A binder for this site on a DUF7344 domain-containing protein had to deal with mixed chemistry. The target's helices presented aromatic and aliphatic side chains beside arginines and glutamates, so covering the nonpolar surface risked stripping water from nearby charges. All structures and outcomes described here were predicted by computer, and none was tested by experiment.

Target sequence: MCSQLSEPRCYVLLGARRRREVLRALQDLETPVSVRRLAEAIAASEPEERDRDIIERIHLTLHHNHLPRLAAAQVVDYDSDDGTVTQAANFGTLVGVLERVNASERPWADCME

Starting minibinder, 72 residues: SNADDDDDIMNAMYGLKLVMKVIKDPPSKSLKKAALSILSMLRKLVKKKGDKKDMKEFNKLAKELKKLFAAQ

Predicted starting complex, target first:
């Protein structure tokens, strides 16, 4: 039986800025999407840094860290052999929490770091 | 920074800050539980591998969370 994503787990997953960026990018991209295309989309949102080294670093951290964690929580399906990502059963749940955070009237400085 | 390392302490601290951002008057039972669960996890992480700066930040967050619950 697939576990429902717990509320504290949602907030800890969202604690990493890179994972928040992955969620936002996946909302706008047609899936299945390659990890490289995802890394490019994330890099494009950063000011002034268009360096190929930056895209490669994002790609590596997505592959080794963020996508496996999101997949373990069933937020994405990550096919590491094909290098492709799709939205999974808990994607909407985690995005819903992110939207709640973004809509909150109680701002604290730079919670999005 | 070396993004290969998952910064467990930083993730839990920002996760707790996100919960505190959305807590309302009064906080729902589920948000209270989530905040306390993350605080417990953060305490363990800071004791295991945190430095003095991490301990200071943990104590600050725990105190702020207490105030949020008491104001309710």
């Amino acid at each position: 039986m697939c576990s429902q994503l717990s509320e504290p787990r949602c907030y800890v997953l969202l604690g990493a800025r890179r994972r928040r960026e992955v969620l936002r990018a996946l909302q706008d991209l047609e899936t299945p999407v390659s990890v490289r295309r995802l890394a490019e989309a994330i890099a494009a949102s950063e000011p002034e840094e268009r360096d190929r080294d930056i895209i490669e670093r994002i790609h590596l951290t997505l592959h080794h860290n963020h996508l496996p964690r999101l997949a373990a929580a069933q937020v994405v399906d990550y096919d590491s052999d094909d290098g492709t990502v799709t939205q999974a059963a808990n994607f909407g749940t985690l995005v819903g929490v992110l939207e709640r955070v973004n809509a909150s009237e109680r701002p604290w400085a730079d919670c999005m770091e | 920074s070396n993004a290969d390392d998952d910064d467990d302490i930083m993730n839990a601290m920002y996760g707790l800050k996100l919960v505190m951002k959305v807590i309302k008057d009064p906080p729902s039972k589920s948000l209270k539980k989530a905040a306390l669960s993350i605080l417990s996890m953060l305490r363990k992480l800071v004791k295991k591998k945190g430095d003095k700066k991490d301990m200071k930040e943990f104590n600050k967050l725990a105190k702020e969370l207490k105030k949020l619950f008491a104001a309710q």

At the start, the binder's second and third helices lay across target Pro8, Tyr11, Val12 and Val101, while aspartates near its N terminus paired with target Arg19 and Arg69. Each mutant was made by replacing binder residues in the parent, the best design up to that point, and was compared with that parent.

## Asn11 to Asp

Replacing Asn11 with Asp in the second helix left the prediction about level, and the parent was kept. Asparagine had only grazed target Val12, Gly15, Ala16 and Arg19, whereas aspartate formed salt bridges with target Arg19 and Arg69. Binder Asp6 lost its own bridge to Arg69, however, so the new pairing may largely have substituted for an old one.

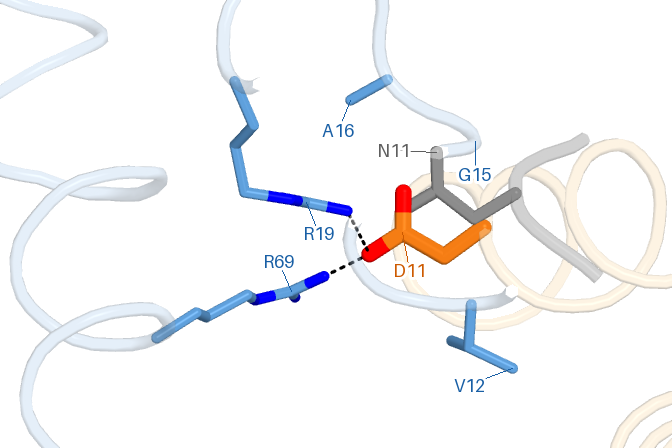
Asn11 to Asp, with the old side chain in gray, the new one in orange, and target Val12, Gly15, Ala16, Arg19 and Arg69 in blue. Only one of the repeated predictions is pictured each time, with dashes for its possible hydrogen bonds; the text follows the consensus of the predictions, so the two can differ.

## Ser30 to Phe

Ser30 to Phe, in the third helix, gave a predicted loss and was dropped. Serine had brushed target Glu7, and phenylalanine found no lasting partner. A nonpolar ring left exposed near a carboxylate was a plausible cost.

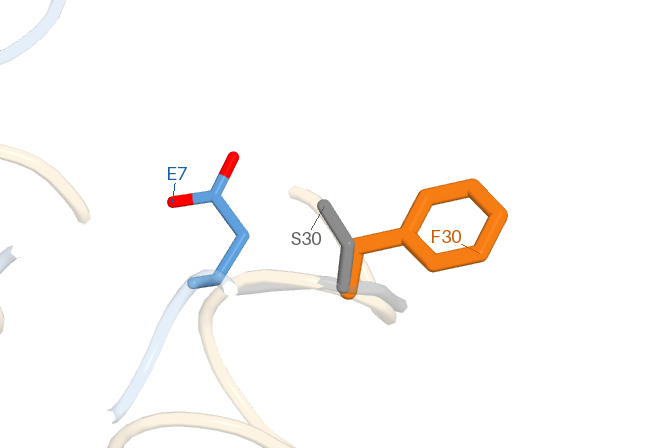
Ser30 to Phe, shown with target Glu7.

## Asn11 to Phe

With Asn11 changed to Phe, the mutant suffered a large predicted loss and was discarded. The ring packed against target Ala16 and Arg19, which asparagine had only skimmed. Elsewhere, binder Asp6 stopped packing against target Arg69, binder Val22 left target Tyr11, and binder Lys21 lost its backbone hydrogen bond to target Ser104. Bulk here may have disturbed the fit farther along the helix.

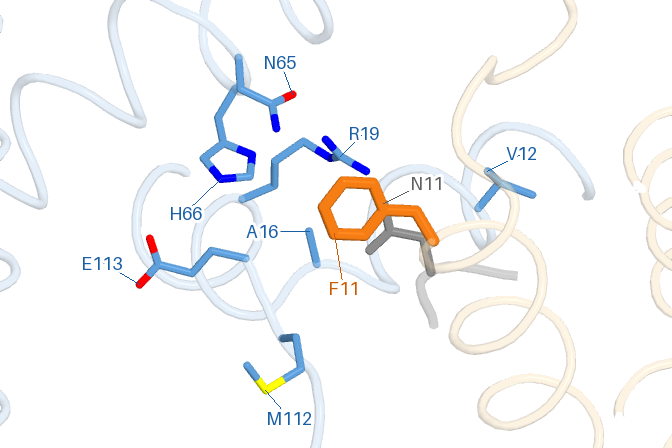
Asn11 to Phe, with target residues including Ala16, Arg19, Asn65 and His66.

## Val19 to Ala, Lys21 to Gln, Ser37 to Thr

Combining Val19 to Ala, Lys21 to Gln and Ser37 to Thr produced a predicted gain, and this mutant became the parent. In the second helix, the smaller Ala19 still met target Tyr11. Gln21 preserved lysine's hydrogen bond to the backbone of target Val101, but lay against target Ser104 and Pro107 instead of Val101 and Trp108. In the third helix, Thr37 rested on target Pro8 as serine had.

Binder Ile38 now reached target Tyr11 and binder Tyr14 reached target Arg20, although binder Asp6 parted from target Arg69. Alanine may have let the helices settle closer around Tyr11, but no replacement could be credited individually.

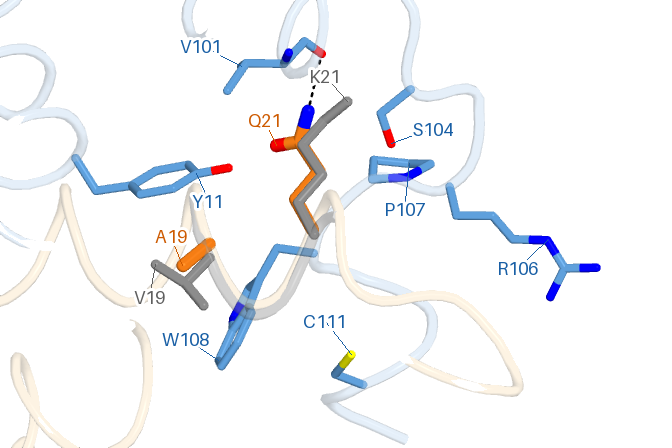
Lys21 to Gln and Val19 to Ala, with target residues including Tyr11, Val101, Ser104, Pro107 and Trp108.

## Asn11 to Asp, revisited

In the new parent, Asn11 to Asp made no appreciable predicted difference and was not retained. Light contacts again became salt bridges with target Arg19 and Arg69, while binder Tyr14 lost its packing against target Arg20. The cost of dehydrating the charges may have offset their attraction.

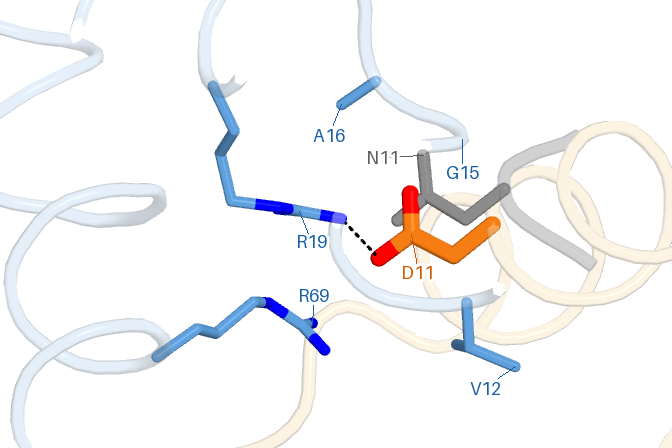
Asn11 to Asp, with target Val12, Gly15, Ala16, Arg19 and Arg69.

## Pro26 to Lys

Pro26 to Lys brought a predicted gain and was carried forward. Neither residue, in the loop between the second and third helices, held a persistent contact with the target, but neighboring binder Asp25 now packed against target Ser104. Proline restricts backbone rotation, so its removal may have let the end of the helix adjust.

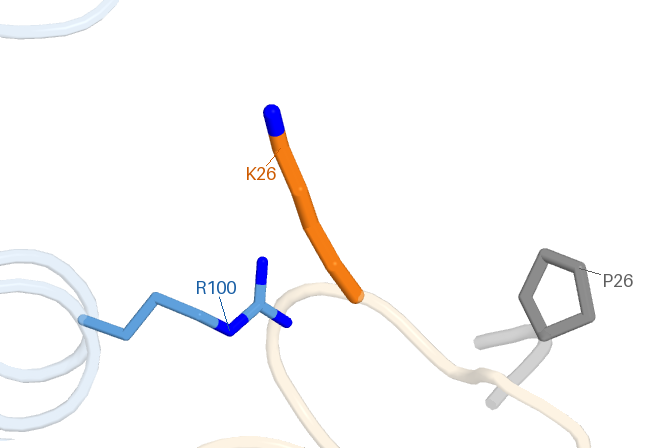
Pro26 to Lys, with the old binder superimposed on the new pose and target Arg100 drawn.

## Leu18 to Tyr, Asp25 to Gln, Thr37 to Tyr

The mutant carrying Leu18 to Tyr, Asp25 to Gln and Thr37 to Tyr showed a predicted loss, so the parent stood. In the second helix, Tyr18 kept leucine's contacts with target Tyr11 and Leu14 but exchanged Val101 for Gly15 and Arg20. Gln25 only grazed target Ser104, and Tyr37 stayed on target Pro8. The binder shifted, its Asn11 engaging target Arg19 and Arg69 while its Gln21 lost hydrogen bonds to target Val101 and Ser104. The added bulk may have caused the shift, though the replacements were not separated.

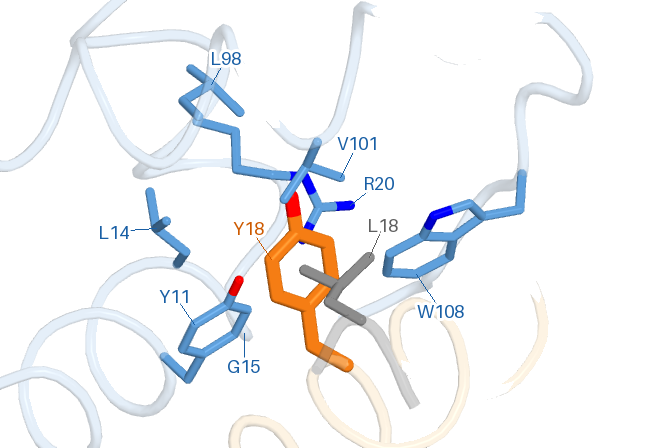
Leu18 to Tyr, with target residues including Tyr11, Leu14, Gly15, Arg20 and Val101.

## Ile38 to Gln

Changing Ile38 to Gln in the third helix caused a large predicted loss, and isoleucine stayed. It had packed against target Pro8, Tyr11 and Val12, and glutamine no longer reached Val12. An amide probably gave up water in this nonpolar patch without finding replacement hydrogen bonds. A new salt bridge between binder Asp4 and target Arg18 did not compensate.

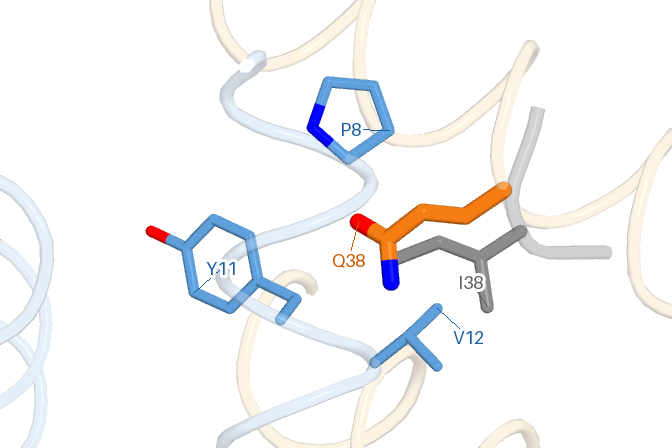
Ile38 to Gln, with target Pro8, Tyr11 and Val12.

## Asp8 to His

Asp8 to His, early in the second helix, was predicted to be neutral and was not adopted. The salt bridge to target Arg69 gave way to glancing contacts with that arginine and target Val12. The bridge apparently contributed little, as is common for ion pairs exposed to water.

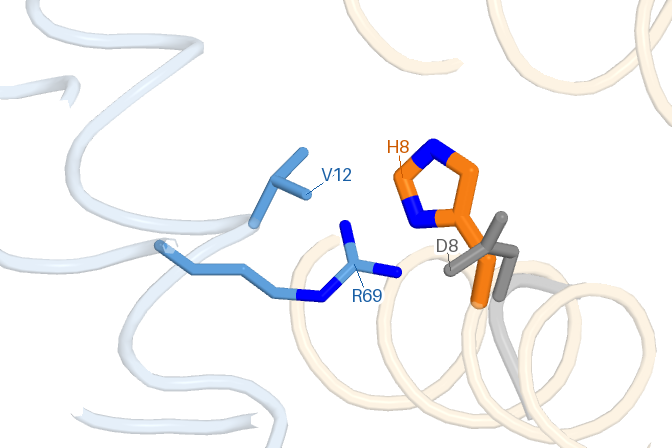
Asp8 to His, with target Val12 and Arg69.

## Ala19 to Tyr

For Ala19 to Tyr, the predicted loss was large, and the parent was kept. Alanine had sat against target Tyr11, but the mutant could not be placed on the target with confidence, so its contacts were uncertain. Since both valine and alanine had fitted, tyrosine was probably too big for the space.

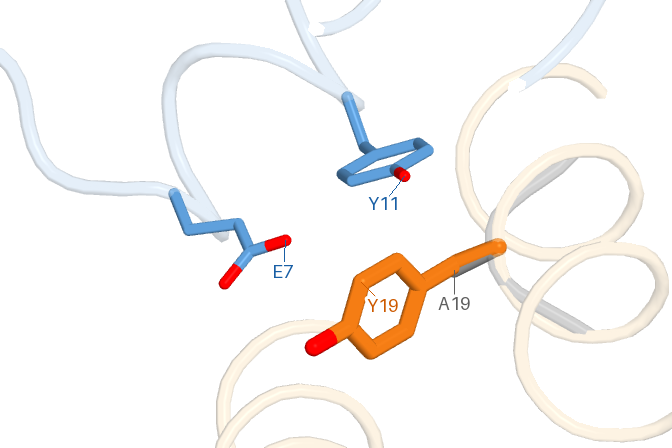
Ala19 to Tyr, with target Glu7 and Tyr11.

## Asp6 to Ala

Trimming Asp6 to Ala in the first helix yielded neither a predicted gain nor a loss, leaving the parent in place. The hydrogen bond to target Asn65 disappeared and alanine made no regular contact, while binder Asn11 gained a hydrogen bond to target Arg19. The old bond seemed dispensable or easily offset.

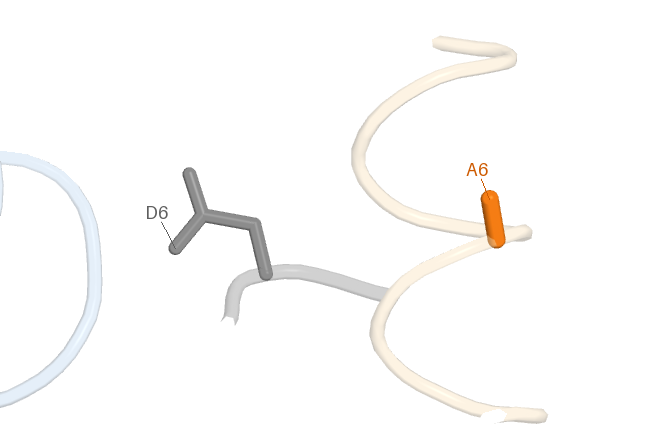
Asp6 to Ala, with the old binder superimposed on the new pose and no target residue near enough to draw.

## Asp6 to Ala, Gln21 to Arg, Gln72 to Asn

Together, Asp6 to Ala, Gln21 to Arg and Gln72 to Asn left the prediction essentially unchanged, and none was kept. Arg21 retained the hydrogen bond to target Ser104 and traded the one to the Val101 backbone for packing and a salt bridge with target Glu105, perhaps an even exchange. Ala6 again lacked the bond to target Asn65, and the binder's terminal residue stayed out of the interface.

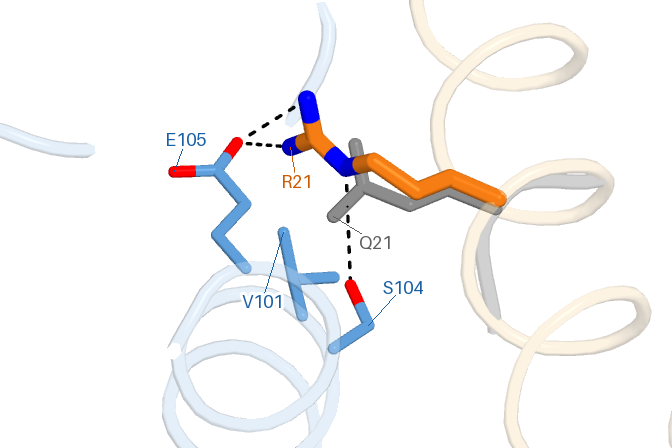
Gln21 to Arg, with target Val101, Ser104 and Glu105.

## Val22 to Tyr

Val22 to Tyr, in the second helix, led to a large predicted loss and was rejected. Valine had nestled against target Tyr11, Val101 and Ser104. Tyrosine packed against target Tyr11, Arg100 and Val101 and hydrogen-bonded to the target backbone, but the binder moved, presumably to accommodate the ring. Its first helix gained salt bridges, while its Gln21 lost the bond to target Val101 and its Asp25 left target Ser104. New contacts thus did not guarantee a better fit.

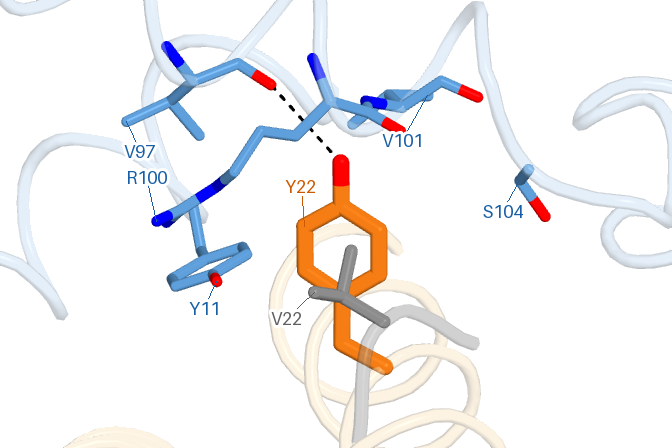
Val22 to Tyr, with target Tyr11, Val97, Arg100, Val101 and Ser104.

## Asn2 to Asp, Leu18 to Lys, Met41 to Gln

Asn2 to Asp, Leu18 to Lys and Met41 to Gln jointly gave a large predicted loss and were dropped. Lys18 lay against target Tyr11 and Val101 but lacked leucine's contact with target Leu14, and binder Val22 slipped off Tyr11. Binder position 2 remained unengaged, and position 41 still only brushed target Val12. Poorer nonpolar packing may have contributed, but the loss could not be assigned to one replacement.

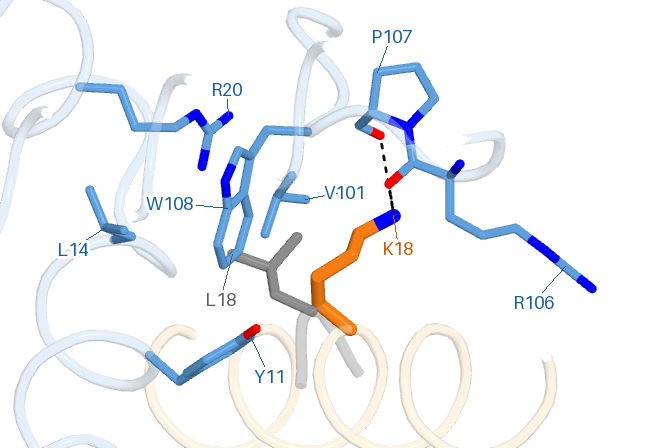
Leu18 to Lys, with target residues including Tyr11, Leu14, Arg20 and Val101.

## Asn2 to Tyr

The Asn2 to Tyr mutant was predicted to be on a par with the parent, which was retained. Tyrosine reached from the first helix to target His64, where asparagine had had no partner. This peripheral packing apparently added little.

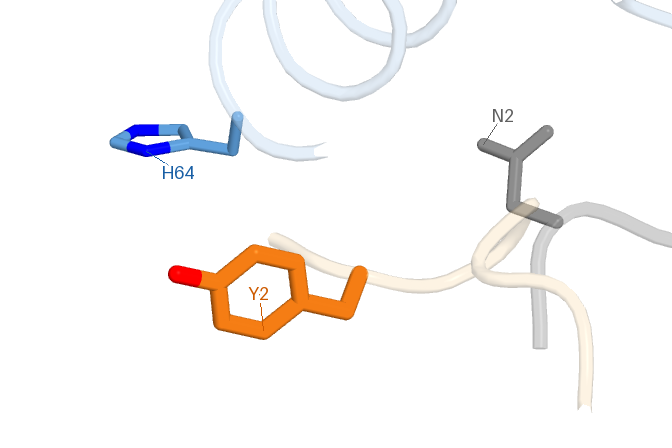
Asn2 to Tyr beside target His64, with the old binder superimposed on the new pose.

## Asp5 to Ser, Leu18 to Lys, Ala34 to Asn

Introducing Asp5 to Ser, Leu18 to Lys and Ala34 to Asn had no clear predicted effect, and the parent remained. Lys18 again missed target Leu14, but this time formed a salt bridge with target Glu105. In the third helix, Asn34 stayed on target Pro8 and hydrogen-bonded to target Glu7, against which alanine had packed. Ser5, like aspartate, hardly touched the target.

Binder Val22 and Leu31 left target Tyr11 and binder Ile38 left target Val12, while binder Asp4 and Asp6 paired with target Arg18 and Arg19. Polar gains may have balanced lost packing. Lys18 was evidently tolerable in some combinations, so it could not by itself explain the earlier large loss.

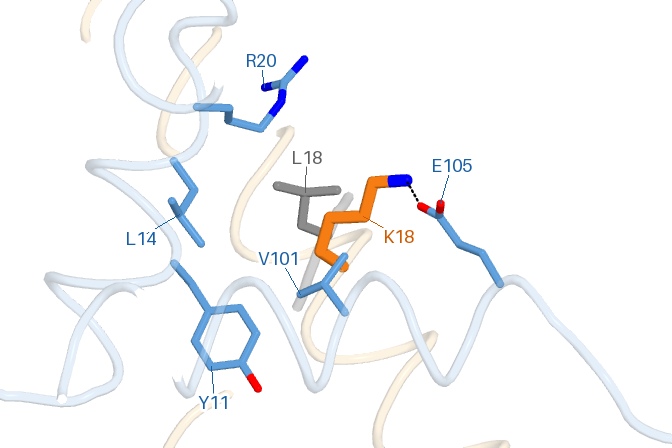
Leu18 to Lys, with target Tyr11, Leu14, Arg20, Val101 and Glu105.

## What the site favored

The best design carried Val19 to Ala, Lys21 to Gln, Pro26 to Lys and Ser37 to Thr. It represented a predicted gain over the start, with a confidently modeled interface.

Final sequence: SNADDDDDIMNAMYGLKLAMQVIKDKPSKSLKKAALTILSMLRKLVKKKGDKKDMKEFNKLAKELKKLFAAQ

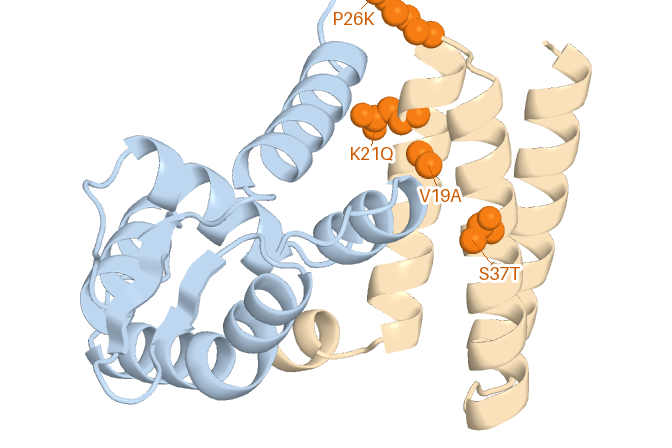
The final complex, with the target in pale blue, the binder in pale orange and the side chains that differ from the start as orange spheres.

The predictions favored compact, mostly nonpolar packing around target Pro8, Tyr11, Val12, Leu14 and Val101, supplied by binder Leu18, Ala19, Val22, Leu31, Ala34, Thr37 and Ile38. On the binder, they preferred small side chains at positions 19 and 22, an aliphatic one at 38 and lysine over proline at 26, with a hydrogen-bonding side chain at 21 facing target Val101 and Ser104. Adding or removing polar contacts near target Arg19, Asn65 and Arg69 mattered little. The replacements to avoid, by these predictions, were aromatic rings at binder positions 11, 19, 22 and 30, and a polar amide at 38.